Client: My target is a UPF0033 domain-containing protein from Hyphomicrobiales, and the site spans a helix, the neighbouring strands and nearby loops.

The target sequence: MTSIPLNLRGLKCPLPALRVRKALKGAAPGALFLVECTDPMAAIDIPNLMRETGDAIELSSSEGELLVFHIRKAAA

The starting nanobody: EVQLVESGGGLVQPGRSLTLSCAASGFIDSNATMGWYRQAPGKQRELVAAINRGSTRYADSVKGRFTISRDNAKNSIYLQMNSLRPEDTALYYCAAFDLRLNQLYWGQGTQVTVSS

Structure prediction before any mutation:
Amino acid sequence: MTSIPLNLRGLKCPLPALRVRKALKGAAPGALFLVECTDPMAAIDIPNLMRETGDAIELSSSEGELLVFHIRKAAA
Amino acid sequence: EVQLVESGGGLVQPGRSLTLSCAASGFIDSNATMGWYRQAPGKQRELVAAINRGSTRYADSVKGRFTISRDNAKNSIYLQMNSLRPEDTALYYCAAFDLRLNQLYWGQGTQVTVSS
């Protein structure tokens, strides 16, 4: 499966959610993003953004400080 | 399954303080992020404060007046609201994201009304 990487390591909220919003705005329906964050606040900010936009988190995980989200742009 | 229960809301005069509490039932990962959102009538829900393992974030409108804290032993978070203003009037929601289950949880909300 092909994914679009978003390296957001080192960015602090609200920047990770703003970057994800920008990427999703330009994305085709069904696009899959691999989002990497290190700000623990992203772990509530990004899920809340998905609630607002209607796009989906298909997988979330963490290892140490690294947070990873697989985000799918919803069908039109 | 996790349930979030808020308490501590009420009617207070401008300039006064309130402390909101949110108790989580069930297991919440120590790495989970918890936070407070609020929604005033006719407005969208907005993030007020969030906490993960001592790291905190605040909306600009509440910085210096509100403090979020977490007590892992009681499985709870708190929002200390000082110098309350009428524009802080809203329904305040506790939220948590369980990364293991990929699940966002919300509480029922507790009303805060700031009026003279």
């Amino acid at each position: 499966m092909t994914s679009i990487p978003l390296n957001l390591r080192g960015l602090k909220c609200p920047l990770p959610a703003l970057r994800v919003r920008k990427a999703l705005k330009g994305a085709a329906p069904g696009a899959l993003f691999l989002v990497e964050c290190t700000d623990p606040m992203a772990a509530i900010d990004i899920p809340n953004l998905m609630r607002e936009t209607g796009d989906a988190i298909e997988l979330s995980s963490s290892e140490g400080e690294l947070l990873v989200f697989h985000i799918r742009k919803a069908a039109a | 399954e996790v349930q979030l229960v808020e308490s501590g809301g009420g009617l207070v005069q401008p300039g006064r303080s309130l402390t909101l509490s949110c108790a989580a039932s069930g297991f919440i990962d120590s790495n989970a992020t918890m936070g407070w959102y609020r929604q005033a009538p006719g407005k969208q829900r907005e993030l007020v404060a969030a906490i993960n393992r001592g790291s905190t974030r605040y909306a600009d409108s509440v910085k210096g007046r509100f403090t979020i804290s977490r007590d892992n032993a009681k499985n709870s978070i708190y929002l200390q609201m000082n110098s309350l203003r009428p524009e802080d009037t809203a329904l305040y929601y506790c939220a948590a994201f369980d990364l293991r289950l990929n699940q966002l949880y919300w509480g029922q909300g507790t009303q805060v009304t700031v009026s003279s």

Consultant: Every structure and binding outcome here is a computer prediction, not a measurement. Numbering is sequential along each chain, and residues are the nanobody's unless I call them the target's.

Client: What does the first step, A95E in CDR3, do?

Consultant: It comes out behind in the prediction. A95 rests against target I44, and with glutamate no reliable pose emerges. A charge probably sits poorly against that hydrophobic side chain.

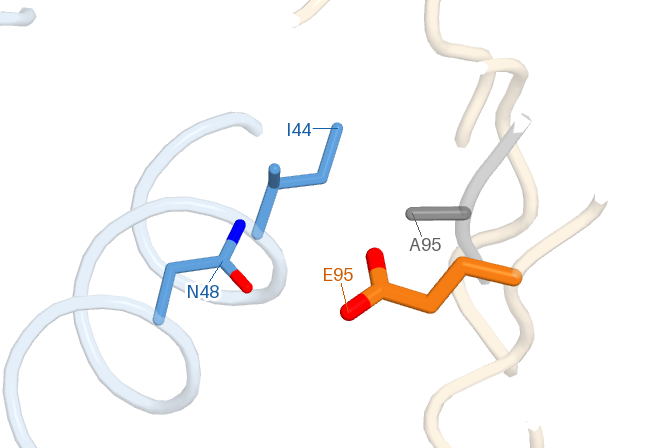
A95E near target I44 and N48, with the old side chain gray, the new one orange and target residues blue. Here and below, any dashes link polar atoms that lie close in one sampled model; the text follows the consensus of the predictions, so the two can differ.

Client: What about S55D in CDR2 with N102G in CDR3?

Consultant: The pair is predicted to be neutral, so the parent sequence stays. D55 reaches target M41 but lies near the like-charged target D39, while G102 loses a hydrogen bond to the backbone of target I57. Gains and losses may cancel.

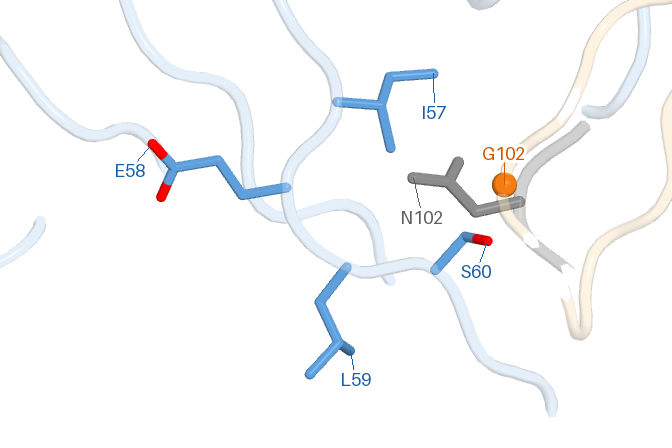
N102G beside target I57 through S60.

Client: And R57K with L99D?

Consultant: That is a far poorer predicted binder, with no dependable pose. In the parent, R57 in CDR2 touches target M41, and L99 in CDR3 lies along target S60 and S61. Burying aspartate there may be costly, though neither mutation is isolated.

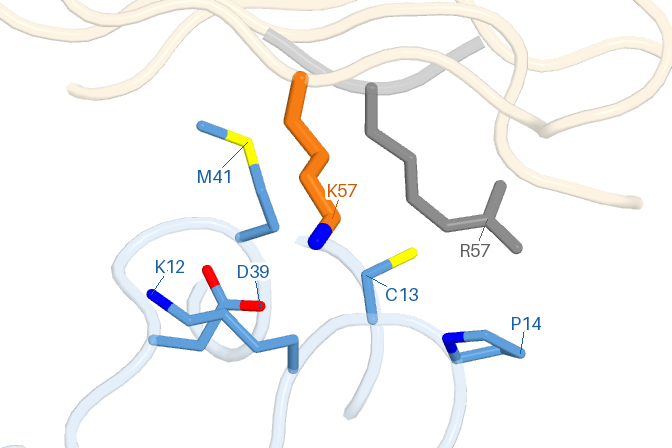
R57K near target K12, D39 and M41.

Client: How do G35K and T56S fare?

Consultant: They fall far behind in the prediction. G35 in CDR1 grazes target I44, while T56 has no steady contact. The variant's placement is uncertain, but a long, charged lysine plausibly crowds target I44.

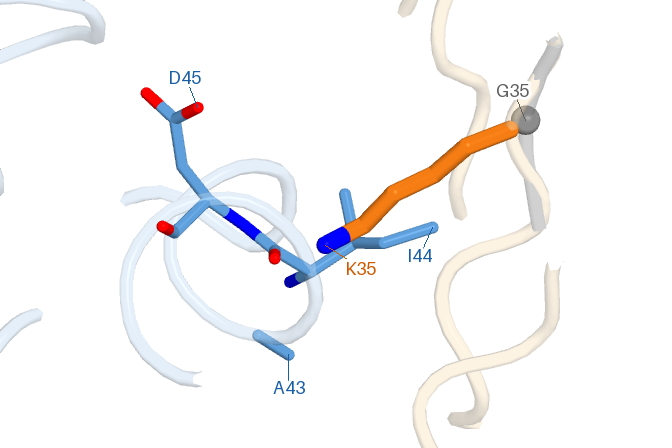
G35K laid onto the parent's pose, with target A43, I44 and D45.

Client: N52E and T56P, both in CDR2?

Consultant: Together they are predicted to be deleterious. N52 only brushes target P40, and the variant has no clear pose, so contacts explain little. Proline might distort the loop.

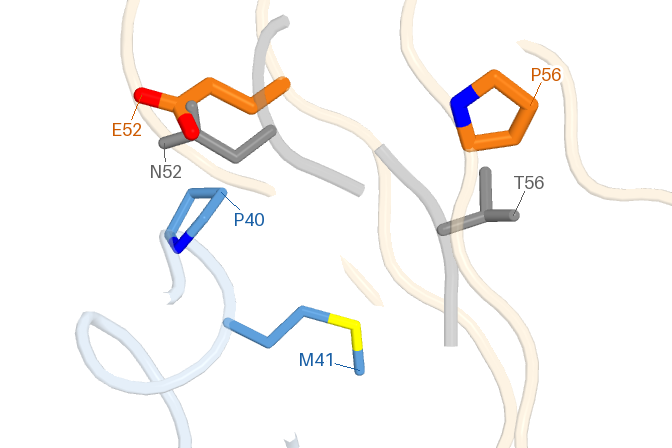
N52E and T56P near target P40 and M41.

Client: What about T33Y with N102F?

Consultant: This is a poorer predicted binder, again without a reliable pose. T33 in CDR1 fits against target A43 and I44, where tyrosine may be too large. F102 also lacks asparagine's hydrogen-bonding amide.

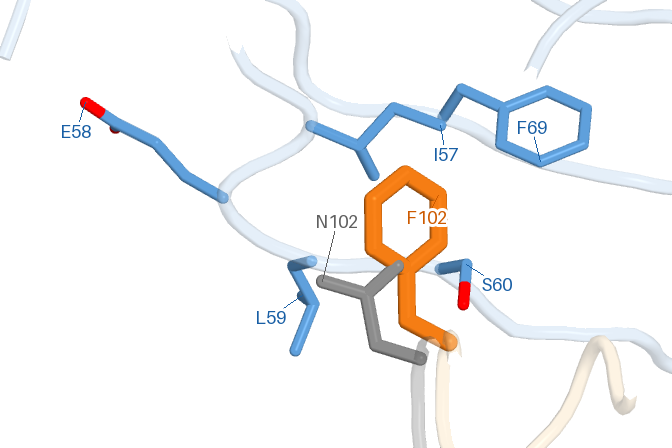
N102F laid onto the parent's pose, with target I57 through S60 and F69.

Client: And L99F alone?

Consultant: It comes out far ahead in the prediction and joins the parent sequence. F99 keeps the backbone hydrogen bond to target S60 and the packing on target S60 and S61, and adds target A43, S62, L67 and F69. The ring appears to fill a largely hydrophobic pocket between helix and strands.

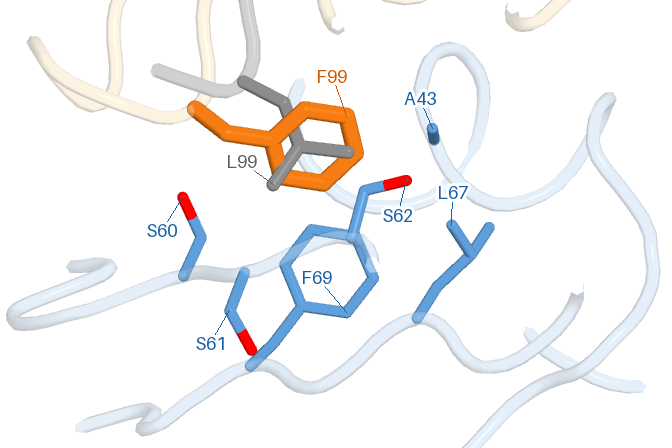
L99F among target A43, S60, S61, S62, L67 and F69.

Client: From there, T33Y with N52Y?

Consultant: The pair is predicted to be strongly deleterious, leaving no trustworthy pose. In this parent, N52 hydrogen-bonds to target S62 and T33 still meets the target helix. Either tyrosine could be too bulky.

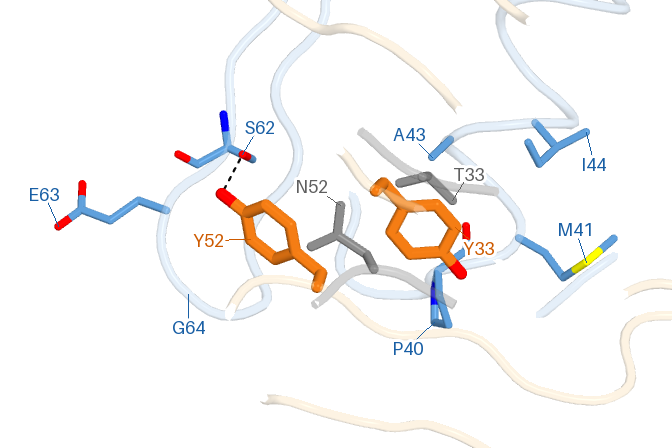
T33Y and N52Y near target P40, A43, I44 and S62.

Client: What does R53H in CDR2 do?

Consultant: It comes out level in the prediction and is not kept. R53 hydrogen-bonds to target S62 and the backbone of target G64, whereas histidine just skims that serine. Those bonds seem to contribute little.

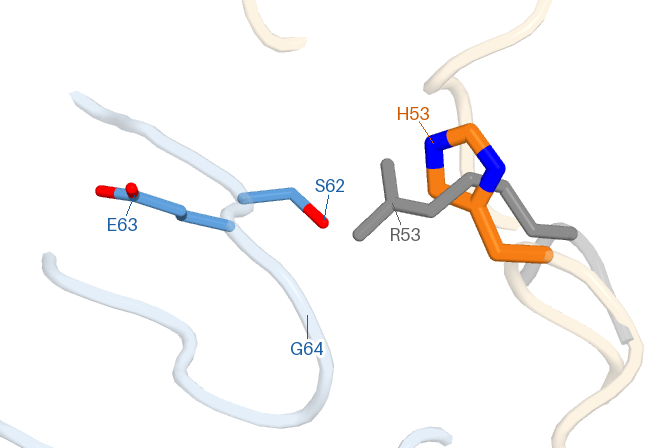
R53H beside target S62, E63 and G64.

Client: T33L with N102R?

Consultant: This step comes out behind in the prediction. L33 keeps target I44 but trades target A43 for M41, and R102 loses target I57 and the backbone of target E58. The pose shifts and F97 leaves target P47, suggesting that the larger side chains disturb the fit.

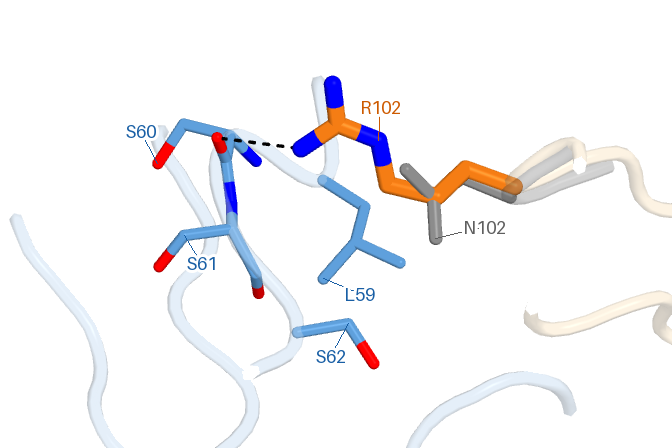
N102R near target L59 through S62, with the parent laid onto the new pose.

Client: How about F99S with N102F?

Consultant: That makes a much poorer predicted binder, with no settled pose. Serine would leave the F99 pocket mostly empty, and F102 cannot make side-chain hydrogen bonds to the target strand. Both may contribute.

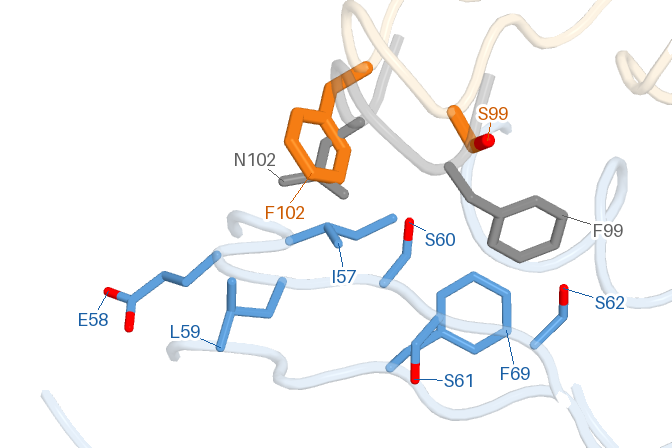
F99S and N102F along target I57 through S62 and F69.

Client: And T33D with R57Q?

Consultant: They land far behind in the prediction, and the pose is unresolved. D33 would put a charge against nonpolar target A43 and I44. Q57 cannot keep the parent's salt bridge to target D39, though this step does not show that the bridge matters.

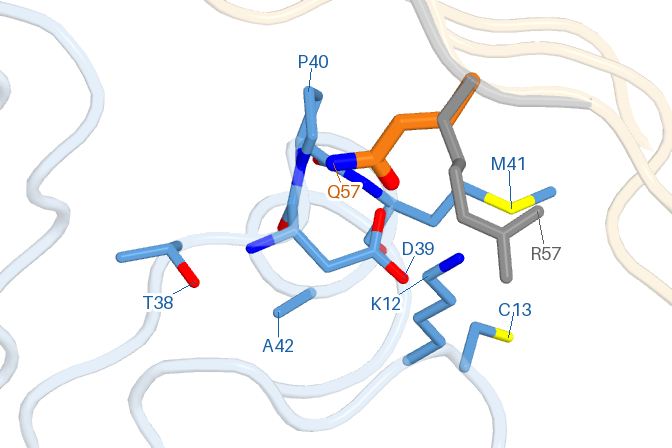
R57Q laid onto the parent's pose, near target K12, D39, P40 and M41.

Client: What about F97L in CDR3?

Consultant: It is predicted to be strongly deleterious. F97 spans target P47, I57, S60 and F69, and leucine yields no convincing pose. Hydrophobicity alone seems insufficient; the ring's size and flat shape probably matter.

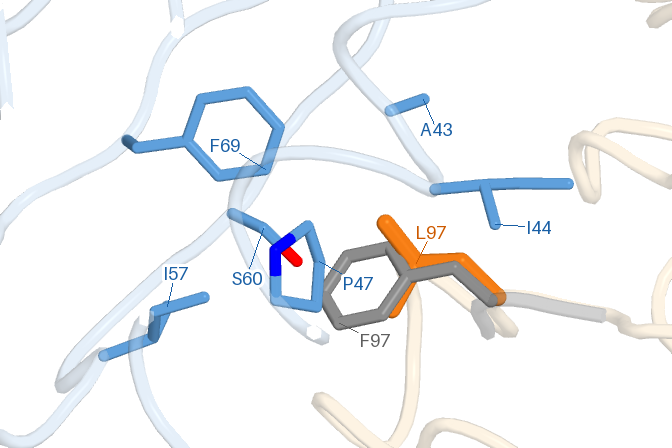
F97L among target P47, I57, S60 and F69.

Client: S55R with N102A?

Consultant: This is a better predicted binder, and both mutations carry forward. S55 hardly reaches target P40, whereas R55 lies against target P40 and E65 and hydrogen-bonds to the backbone of target T38. Arginine may suit this acidic neighbourhood. A102 keeps only target I57, so asparagine's hydrogen bonds look dispensable, but neither mutation earns sole credit.

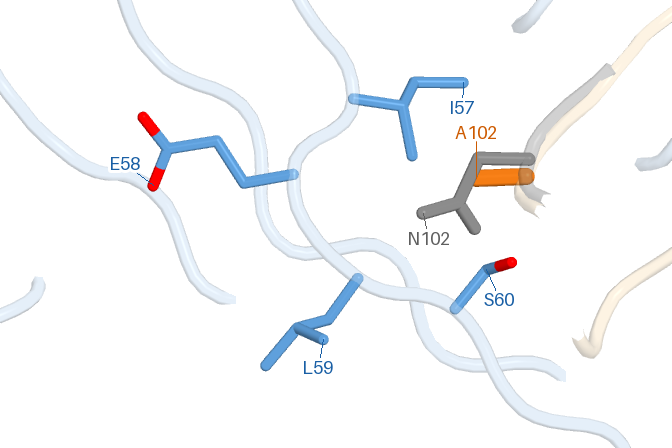
N102A beside target I57 through S60.

Client: Then F99T with A102N?

Consultant: The prediction puts them far behind. T99 retains target S60 and S61 but loses target A43, S62, L67 and F69. N102 bonds to the backbone of target I57 and is tolerated in earlier parents, so the lost ring is the likelier cause.

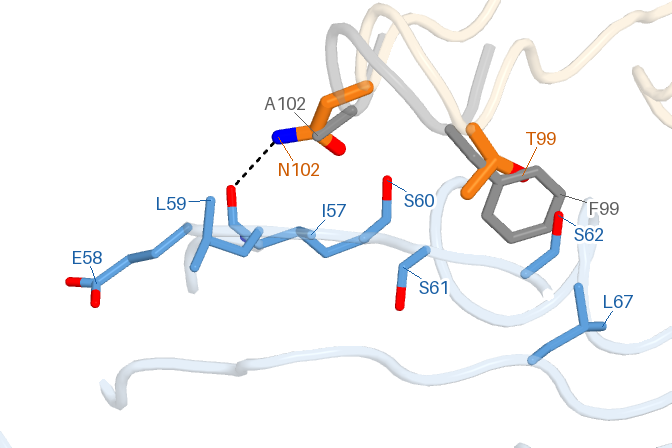
F99T and A102N along target I57 through S62 and L67.

Client: What do N52Q and R57G do?

Consultant: They are predicted to be beneficial and enter the parent sequence. Q52 hydrogen-bonds to target S62, which N52 only grazes in the preceding parent, so the extra reach may help. G57 gives up the salt bridge to target D39 and most packing around it, suggesting these are not essential.

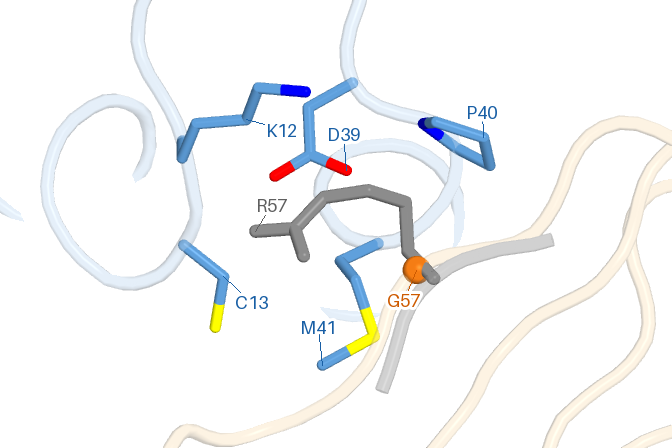
R57G near target K12, D39, P40 and M41.

Client: And A95L with A96M?

Consultant: They come out ahead in the prediction, and both are kept. L95 rests on target I44 as alanine does, and position 96 still scarcely touches it. Elsewhere, N31 gains a hydrogen bond to the backbone of target S62, and Y37 one to target D45. Leucine may fit more snugly, but the local contacts do not explain the gain.

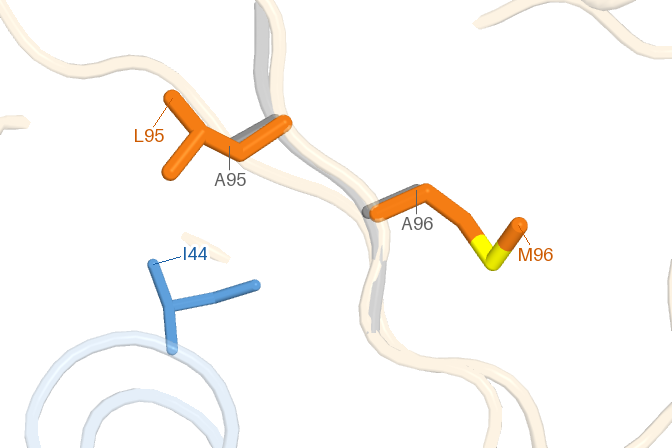
A95L and A96M beside target I44.

Client: M34Y with G57F?

Consultant: That is a poorer predicted binder. Position 34 remains marginal to target I44, while F57 adds packing on target D39, P40 and M41, and framework L47 loses target D45. The contacts give no clear cause, though tyrosine might strain the nanobody's core.

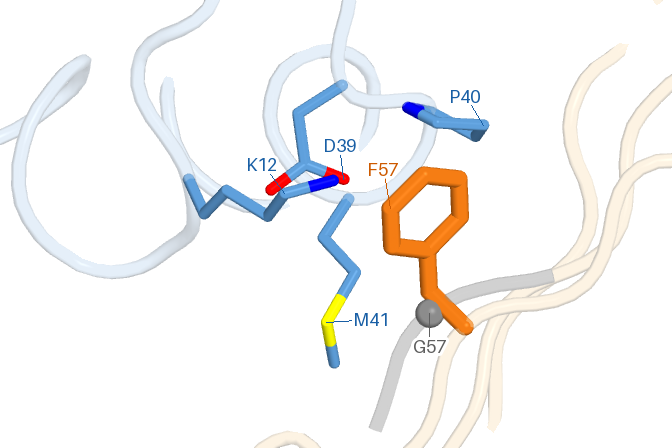
G57F near target K12, D39, P40 and M41.

Client: Which design is best overall?

Consultant: The one carrying N52Q, S55R, R57G, A95L, A96M, L99F and N102A. It is a far better predicted binder than the start, with a confidently modelled interface.

Its sequence: EVQLVESGGGLVQPGRSLTLSCAASGFIDSNATMGWYRQAPGKQRELVAAIQRGRTGYADSVKGRFTISRDNAKNSIYLQMNSLRPEDTALYYCLMFDFRLAQLYWGQGTQVTVSS

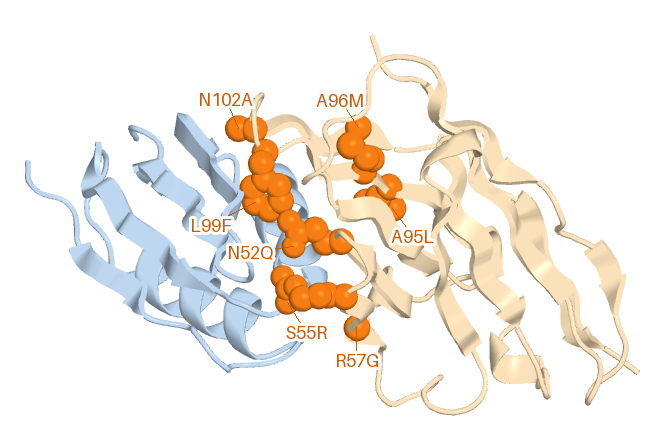
The final complex, with the target pale blue, the nanobody pale orange and side chains that differ from the start as orange spheres.

Client: So what does this target want from a binder?

Consultant: The predictions favor phenylalanine at both 97 and 99, covering target A43, P47, I57, L67 and F69, with a backbone hydrogen bond from 99 to target S60. Single mutations support both rings. Around target I44, they favor compact T33 and G35 and a nonpolar residue at 95, while framework Y37 and L47 lie against the same helix.

At the rim, where the evidence comes from paired mutations, they favor glutamine at 52 reaching target S62, arginine at 55 near target T38 and E65, and small residues at 57 and 102. They argue against shrinking either ring, placing charges beside target I44, or adding bulk at 33 and 102.